# Mutations in a minibinder against a HicB family antitoxin

The target is a bacterial HicB family antitoxin from a toxin-antitoxin system.

Target sequence: MDKYPISIKWSDEDGGYIAIIPGIRGLSAFGESPDEALHELKTAAYAYFQSLKKAGRRLPAFEKMTPFSGQLRLRMPKGLHAELSQTAENEGVSLNTYLISLLVREHTKKEMSRKVKRFERMSAVSDKPVKSY

Starting binder sequence: SIRERQRRRRRRIIEFYSNAQQLIRDIGEEAGDDEAVREELDYLEDAFERQYRRRMRRFEELAEAE

Here is the predicted structure of the unmutated complex.
């Protein structure tokens, strides 16, 4: 068995257990029991790792796997939760997807602002931000 | 509301499949027409498709109970 970390958690929204390998986005499995979710995850992970090997790609190193799962729990005022949920619904996306879009936009804006300020210090160039990804 | 909860559940299943398909595309784009890689990607896609169908069926069961 590979020595990758595995997270298995109950999901009210899915009505069952979700198993993931933190750090590999998209590699998850569902089961009505923890054992079933784990079994399904192992099946998919084996196929994924075999695909990488045959494509000549390096398998993720378990010693270098980040402890960051990409998952976190947010608590917020009820009014804000309602507003964000309503906006997400109006845009036809999940609350999670809407929140990610806000986070990415603001984080990218701050990174671009830092790059522009460094560039301006080194040269006398316009302080308009450079377009980013 | 019950309708809002059901919409969120359905979107999460769709997001799962979208993310899973991205794993397959990422490898397939680099591997091109390599038959051995394609064979493994077909197996992986089958595994993800079974997971998608199972999660959608579970969603339908929960929606009927509500």
């Amino acid at each position: 068995m590979d020595k990758y970390p595995i997270s298995i958690k109950w999901s009210d929204e899915d009505g069952g257990y979700i198993a993931i390998i933190p750090g590999i986005r998209g590699l998850s499995a569902f089961g009505e029991s923890p054992d079933e979710a784990l079994h399904e995850l192992k099946t998919a992970a084996y196929a994924y790792f075999q695909s990488l090997k045959k494509a000549g790609r390096r398998l993720p190193a378990f010693e270098k796997m980040t402890p960051f799962s990409g998952q976190l729990r947010l608590r917020m005022p009820k009014g804000l939760h309602a507003e964000l949920s309503q906006t997400a619904e109006n845009e036809g996306v999940s609350l999670n997807t809407y929140l990610i879009s806000l986070l990415v936009r603001e984080h990218t804006k701050k990174e671009m602002s830092r790059k522009v300020k460094r560039f301006e210090r080194m040269s006398a160039v316009s302080d308009k931000p450079v377009k980013s990804y | 509301s019950i309708r809002e909860r059901q919409r969120r559940r359905r979107r999460r299943i769709i997001e799962f499949y979208s993310n899973a398909q991205q794993l397959i595309r990422d490898i397939g784009e680099e591997a091109g027409d390599d038959e051995a890689v394609r064979e493994e990607l077909d197996y992986l896609e089958d595994a993800f498709e079974r997971q998608y169908r199972r999660r959608m069926r579970r969603f339908e069961e929960l929606a009927e109970a509500e």

Structures and binding effects alike are computed with a model rather than measured.

## 1. Candidate L41V

As a result of L41V, predicted affinity toward the target is lost. In the starting design, L41 on the binder's second helix rests against S51 on a target helix. With valine, the binder cannot be placed with confidence. Valine is shorter and branches close to the backbone, so it may fall short of S51 or support the helix less well. The starting design remains the running best.

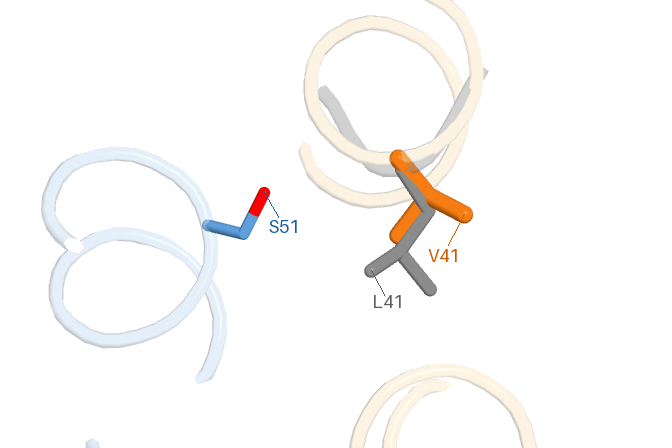
L41V beside target S51, with the old side chain in gray, the new one in orange and the target residue in blue. In every panel, a dashed line is a polar contact in that particular model; the description keeps to bonds found in a majority of the models.

## 2. Candidate R9I/F48N

There is reason to expect that R9I/F48N makes binding much weaker. R9, on the binder's first helix, lies against target E13 and hydrogen-bonds to its backbone, while F48, on the second, touches target L27. Isoleucine has no side-chain hydrogen-bond donor, and asparagine is a poor partner for leucine. Either loss could matter, but the candidate yields no reliable complex and the effects cannot be separated. Neither mutation is kept.

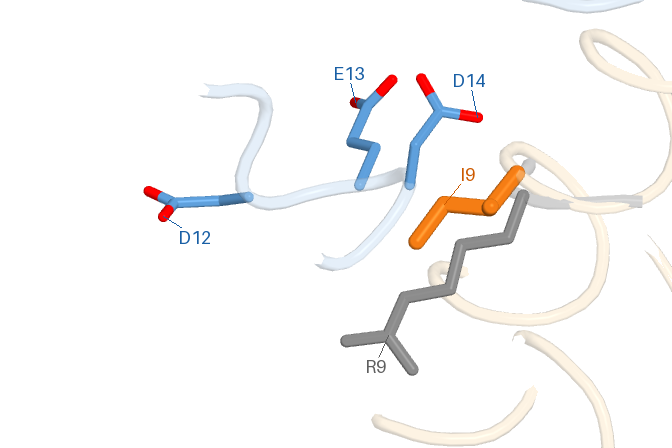
R9I, overlaid on the earlier pose, near target D12, E13 and D14.

## 3. Candidate R58F

Against the running best, R58F is predicted to leave a far poorer binder. R58, late in the binder's second helix, lies against target F30 and donates a hydrogen bond to the backbone of target G15. Phenylalanine could in principle stack with F30, yet no convincing arrangement emerges. This suggests that the site needs arginine's polar tip or flexibility, and R58 stays.

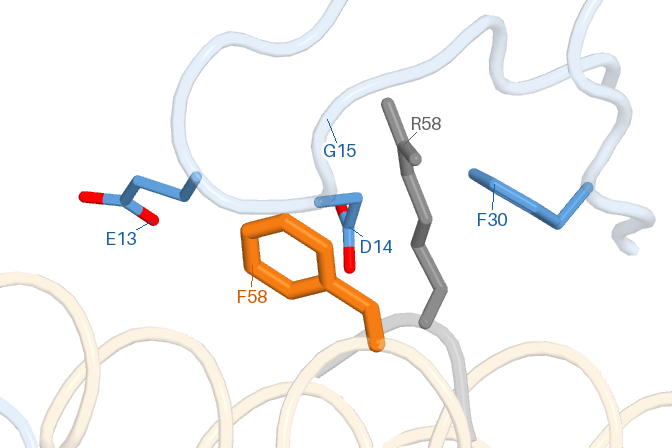
R58F, overlaid on the earlier pose, with target E13, D14, G15 and F30.

## 4. Candidate R55P

On this prediction, R55P would make binding much weaker. Binder R55 forms a salt bridge with target D14 and leans on target F30. Proline removes the charge and lacks the backbone NH that a helix relies on, so it probably disturbs the second helix too. The candidate's placement is uncertain, and it is dropped.

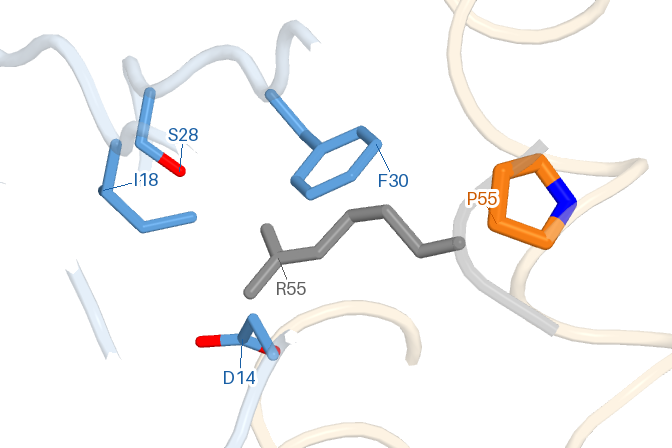
R55P, overlaid on the earlier pose, among target D14, I18, S28 and F30.

## 5. Candidate R9W

As a result of R9W, much of the predicted affinity is lost. The mutation removes the binder arginine that hydrogen-bonds to the backbone of target E13, and no dependable pose is found for the tryptophan version. The target loop of D12, E13 and D14 is acidic, and a flexible cation plausibly suits it better than a bulky neutral ring. R9 is retained.

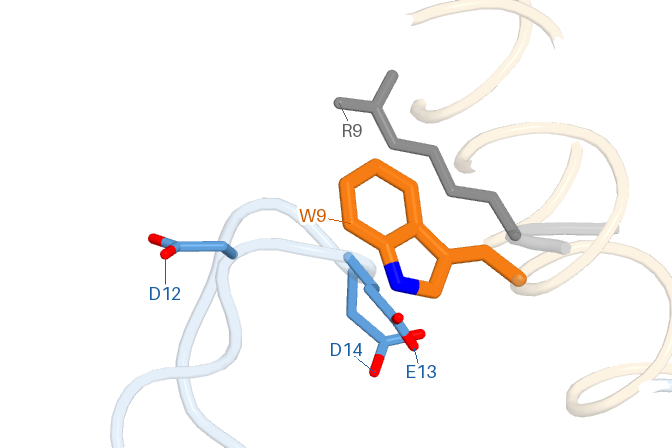
R9W, overlaid on the earlier pose, beside target D12, E13 and D14.

## 6. Candidate L23S/R58N

There is reason to expect that L23S/R58N weakens binding greatly. L23, on the binder's first helix, nestles between the target loop from I24 to L27 and target Y48. Serine is probably too small and polar for this largely nonpolar patch, while asparagine at binder position 58 may not reach target G15 and F30. With no trustworthy structure and neither mutation tried alone, the loss cannot be apportioned. Both are discarded.

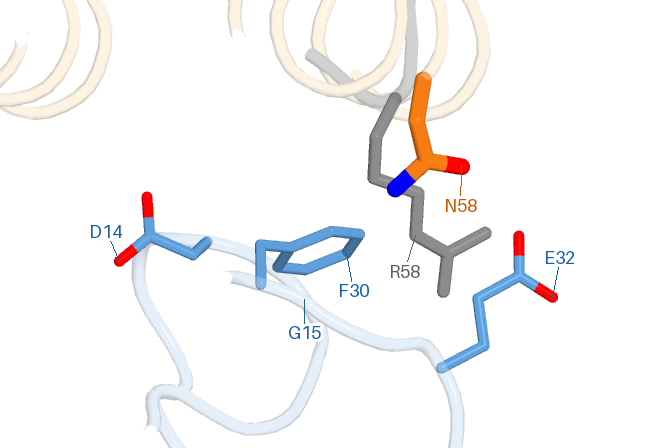
R58N, overlaid on the earlier pose, with target D14, G15, F30 and E32.

## 7. Candidate D34N

Against the running best, D34N is predicted to give a better binder. Position 34 lies in the loop between the binder's helices, and both aspartate and asparagine only graze target K54, so the local contact does not explain the gain.

Elsewhere, binder R8 gains a salt bridge with target E13 and binder R50 gains one with target E40, while binder Y43 loses contact with target A47. Removing a negative charge may let the binder settle differently against these acidic residues. D34N is carried forward in the new running best.

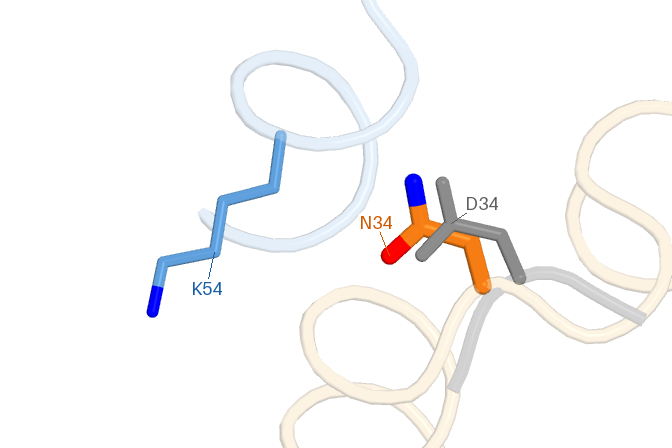
D34N next to target K54.

## 8. Candidate N19L

On this prediction, N19L would make binding far weaker. N19, on the binder's first helix, lies against target R25, and in the starting design it also hydrogen-bonds to that residue. Leucine is similar in size but nonpolar, which may make it a poor neighbor for the arginine. No well-defined complex is available to confirm this, and N19 stays.

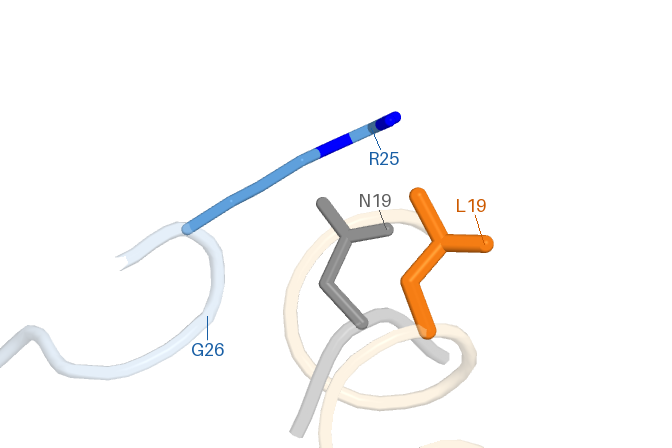
N19L, overlaid on the earlier pose, by target R25 and G26.

## 9. Candidate V37M

As a result of V37M, computed affinity falls sharply. V37, early in the binder's second helix, fits against K54 and A55 of the target helix. The methionine candidate has no clear binding geometry. One reading is that the helices approach too closely here to admit a longer side chain. The running best keeps valine.

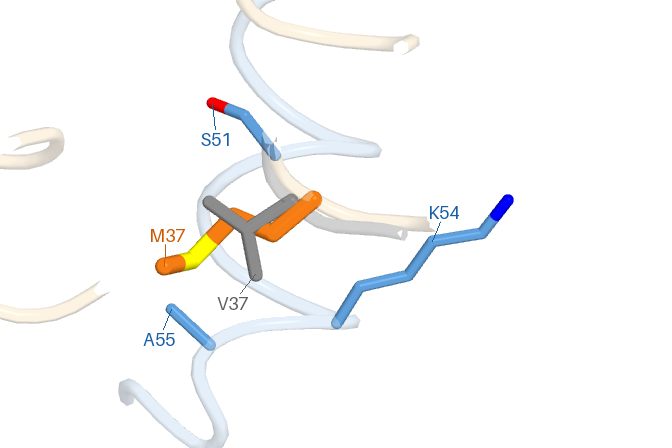
V37M, overlaid on the earlier pose, facing target S51, K54 and A55.

## 10. Candidate E40H

There is reason to expect that E40H makes binding much stronger. Binder E40, on the second helix, lies across target Q50, S51 and K54 and forms a salt bridge with the lysine. Histidine keeps the same neighbors and gives up the bridge, so a flat ring may serve this surface better than an ion pair does.

Other contacts may contribute: binder A36 now meets target K54, binder Y43 meets target T43, and binder R9 hydrogen-bonds to the backbone of target D12. The running best becomes D34N/E40H.

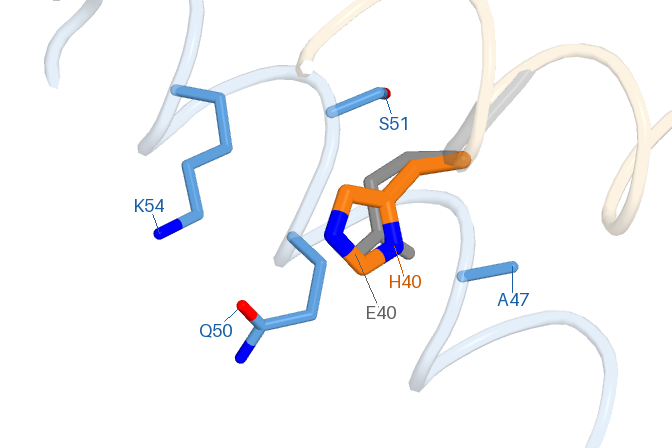
E40H, with the old binder overlaid on the new pose, against target A47, Q50, S51 and K54.

## 11. Candidate H40Y

Against the running best, H40Y is predicted to leave a much poorer binder. Binder H40 covers target Q50, S51 and K54, whereas the tyrosine candidate cannot be positioned reliably. The larger ring may be hard to accommodate among the surrounding side chains as they stand. The running best is unchanged.

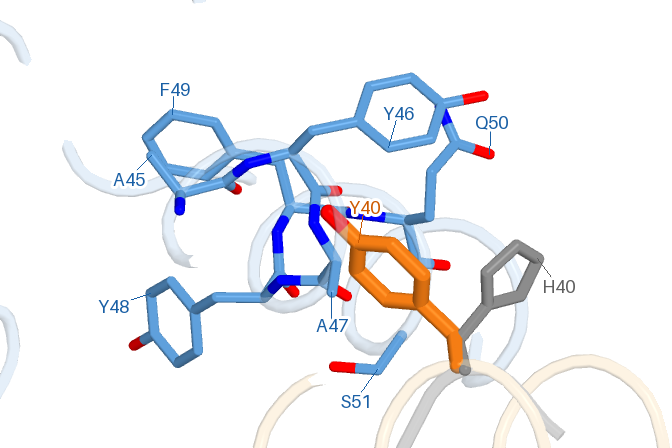
H40Y, overlaid on the earlier pose, along target residues A45 to S51.

## 12. Candidate H40Y/Y43Q

On this prediction, H40Y/Y43Q would make binding stronger. Binder Y40 covers target Q50, S51 and K54, just as histidine does. About one helical turn away, binder Y43 rests on target T43 and A47, while the glutamine that replaces it only brushes A47.

This candidate differs from the previous one only by Y43Q, so glutamine is what makes Y40 acceptable in these predictions. Neighboring tyrosines may crowd each other against the target helix, a strain that a slimmer residue would relieve. Whether Y43Q helps on its own is unknown. Both mutations are carried forward with D34N.

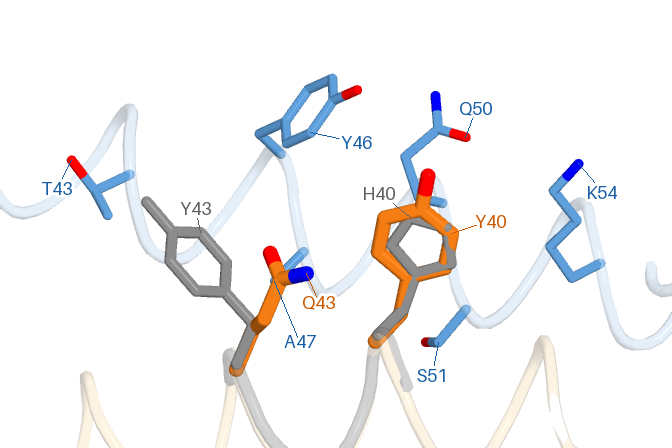
H40Y/Y43Q opposite target T43, Y46, A47, Q50, S51 and K54.

## 13. Candidate R50Y

As a result of R50Y, a great deal of predicted affinity is lost. R50, on the binder's second helix, forms a salt bridge with target E40. Tyrosine cannot supply the positive charge, which is a likely cause, although the new complex is too uncertain to interpret. The mutation is set aside.

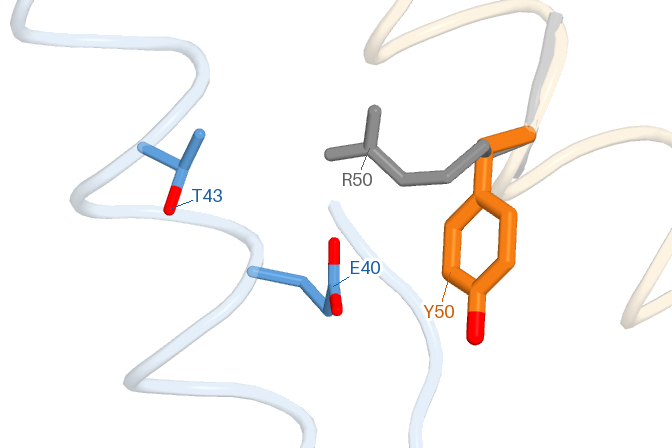
R50Y, overlaid on the earlier pose, near target E40 and T43.

## 14. Candidate F16D/L44Y

There is reason to expect that F16D/L44Y makes binding far weaker. F16, on the binder's first helix, rests against target Y133, whereas aspartate loses that contact and only skims target S28. On the second helix, Y44 preserves leucine's contacts with target A44, A47 and Y48, reaches target L27 and hydrogen-bonds to the backbone of target G26.

Binder L23 and F48, however, both lose hold of target L27. Binder R12 trades close packing on target E13 for a salt bridge, binder R55 pairs with target D14, and binder Q51 meets target E40. The polar gains apparently fail to repay the lost nonpolar packing, though neither mutation can be blamed alone. Neither is kept.

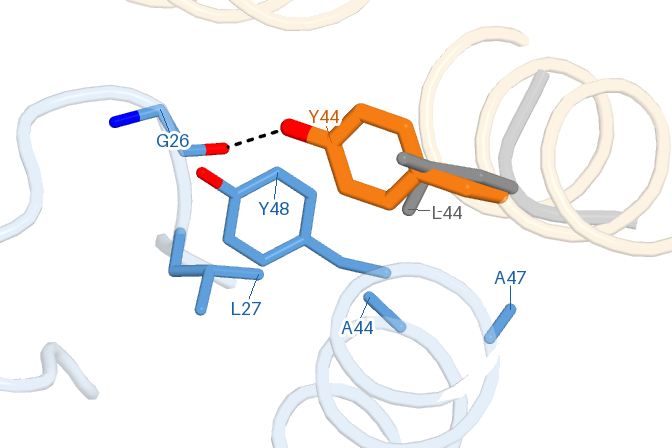
L44Y among target G26, L27, A44, A47 and Y48.

## 15. Candidate A47Y

Against the running best, A47Y is predicted to leave a poorer binder. Binder A47, midway along the second helix, touches target A44. Tyrosine retains that contact, reaches target E40 and hydrogen-bonds to the backbone of target S28. Meanwhile, binder L23 parts from target G26, and binder R58 no longer lies against target E32. The large ring may shift the binder enough to loosen these distant contacts, and alanine stays.

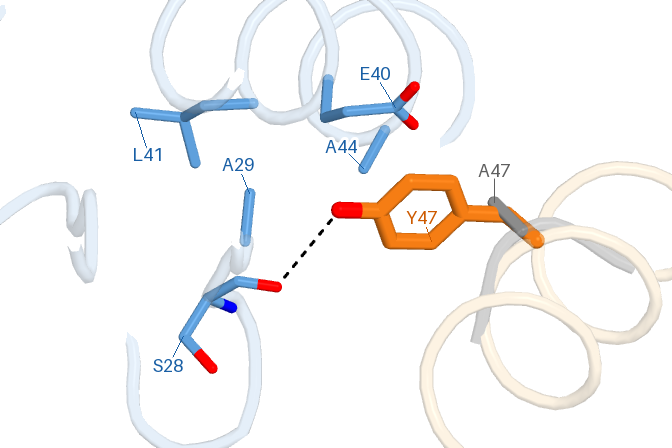
A47Y, with the old binder overlaid on the new pose, near target S28, A29, E40, L41 and A44.

## 16. Candidate Q51P

On this prediction, Q51P would make binding much weaker. Binder Q51 lies against A29 and F30 on a target strand and hydrogen-bonds to the backbone of F30. Proline cannot reproduce that bond and probably kinks the second helix. No credible pose results, and the mutation is dropped.

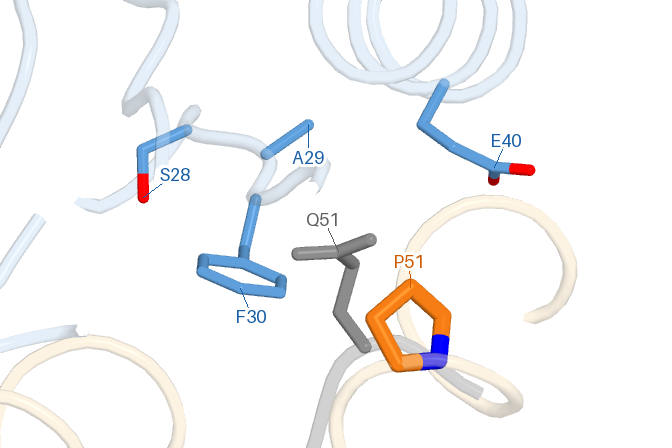
Q51P, overlaid on the earlier pose, beside target S28, A29, F30 and E40.

## The final design

The overall best is candidate 12, which carries D34N/E40Y/Y43Q relative to the start and is predicted to bind far better.

Final binder sequence: SIRERQRRRRRRIIEFYSNAQQLIRDIGEEAGDNEAVREYLDQLEDAFERQYRRRMRRFEELAEAE

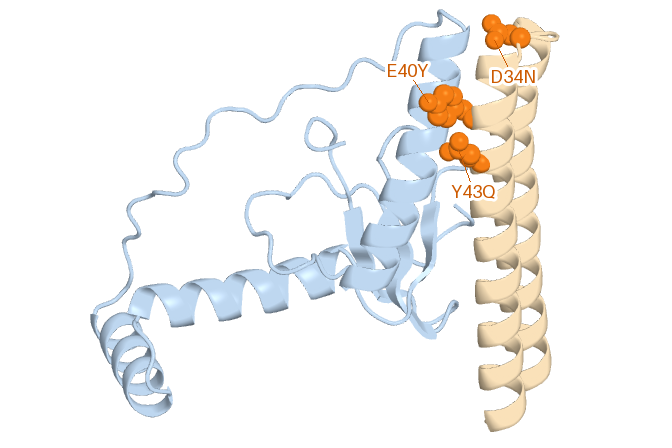
The whole final complex, with the target in pale blue, the binder in pale orange and the side chains of D34N/E40Y/Y43Q as orange spheres.

## What this target wants from a binder

The predictions favor a nonpolar center with closely matched side chains. Binder L23, I27, L44 and F48 cover the patch around target L27 and Y48, and binder F16 meets target Y133, although none of these is tested alone. Along the target helix, the favored binder residues are a compact valine at 37, leucine at 41 and a small alanine at 47. Position 40 does well with a ring, either histidine beside Y43 or, better, tyrosine beside Q43. In the binder's loop, neutral N34 is preferred to aspartate.

Around this center, the predictions favor arginines facing the target's acidic residues. Binder R8, R9 and R12 engage the target loop from D12 to D14, while binder R50, R54 and R58 engage the region of target E32, E36 and E40. Binder Q51, R55 and R58 hydrogen-bond to the target's backbone, and polar binder N19 sits beside target R25.

The predictions disfavor proline in the second helix, aromatic replacements for binder R9, R50 or R58, extra bulk at 37 or 47, and tyrosines at both 40 and 43. They also suggest that a new hydrogen bond is a poor bargain when it comes with the loss of established packing.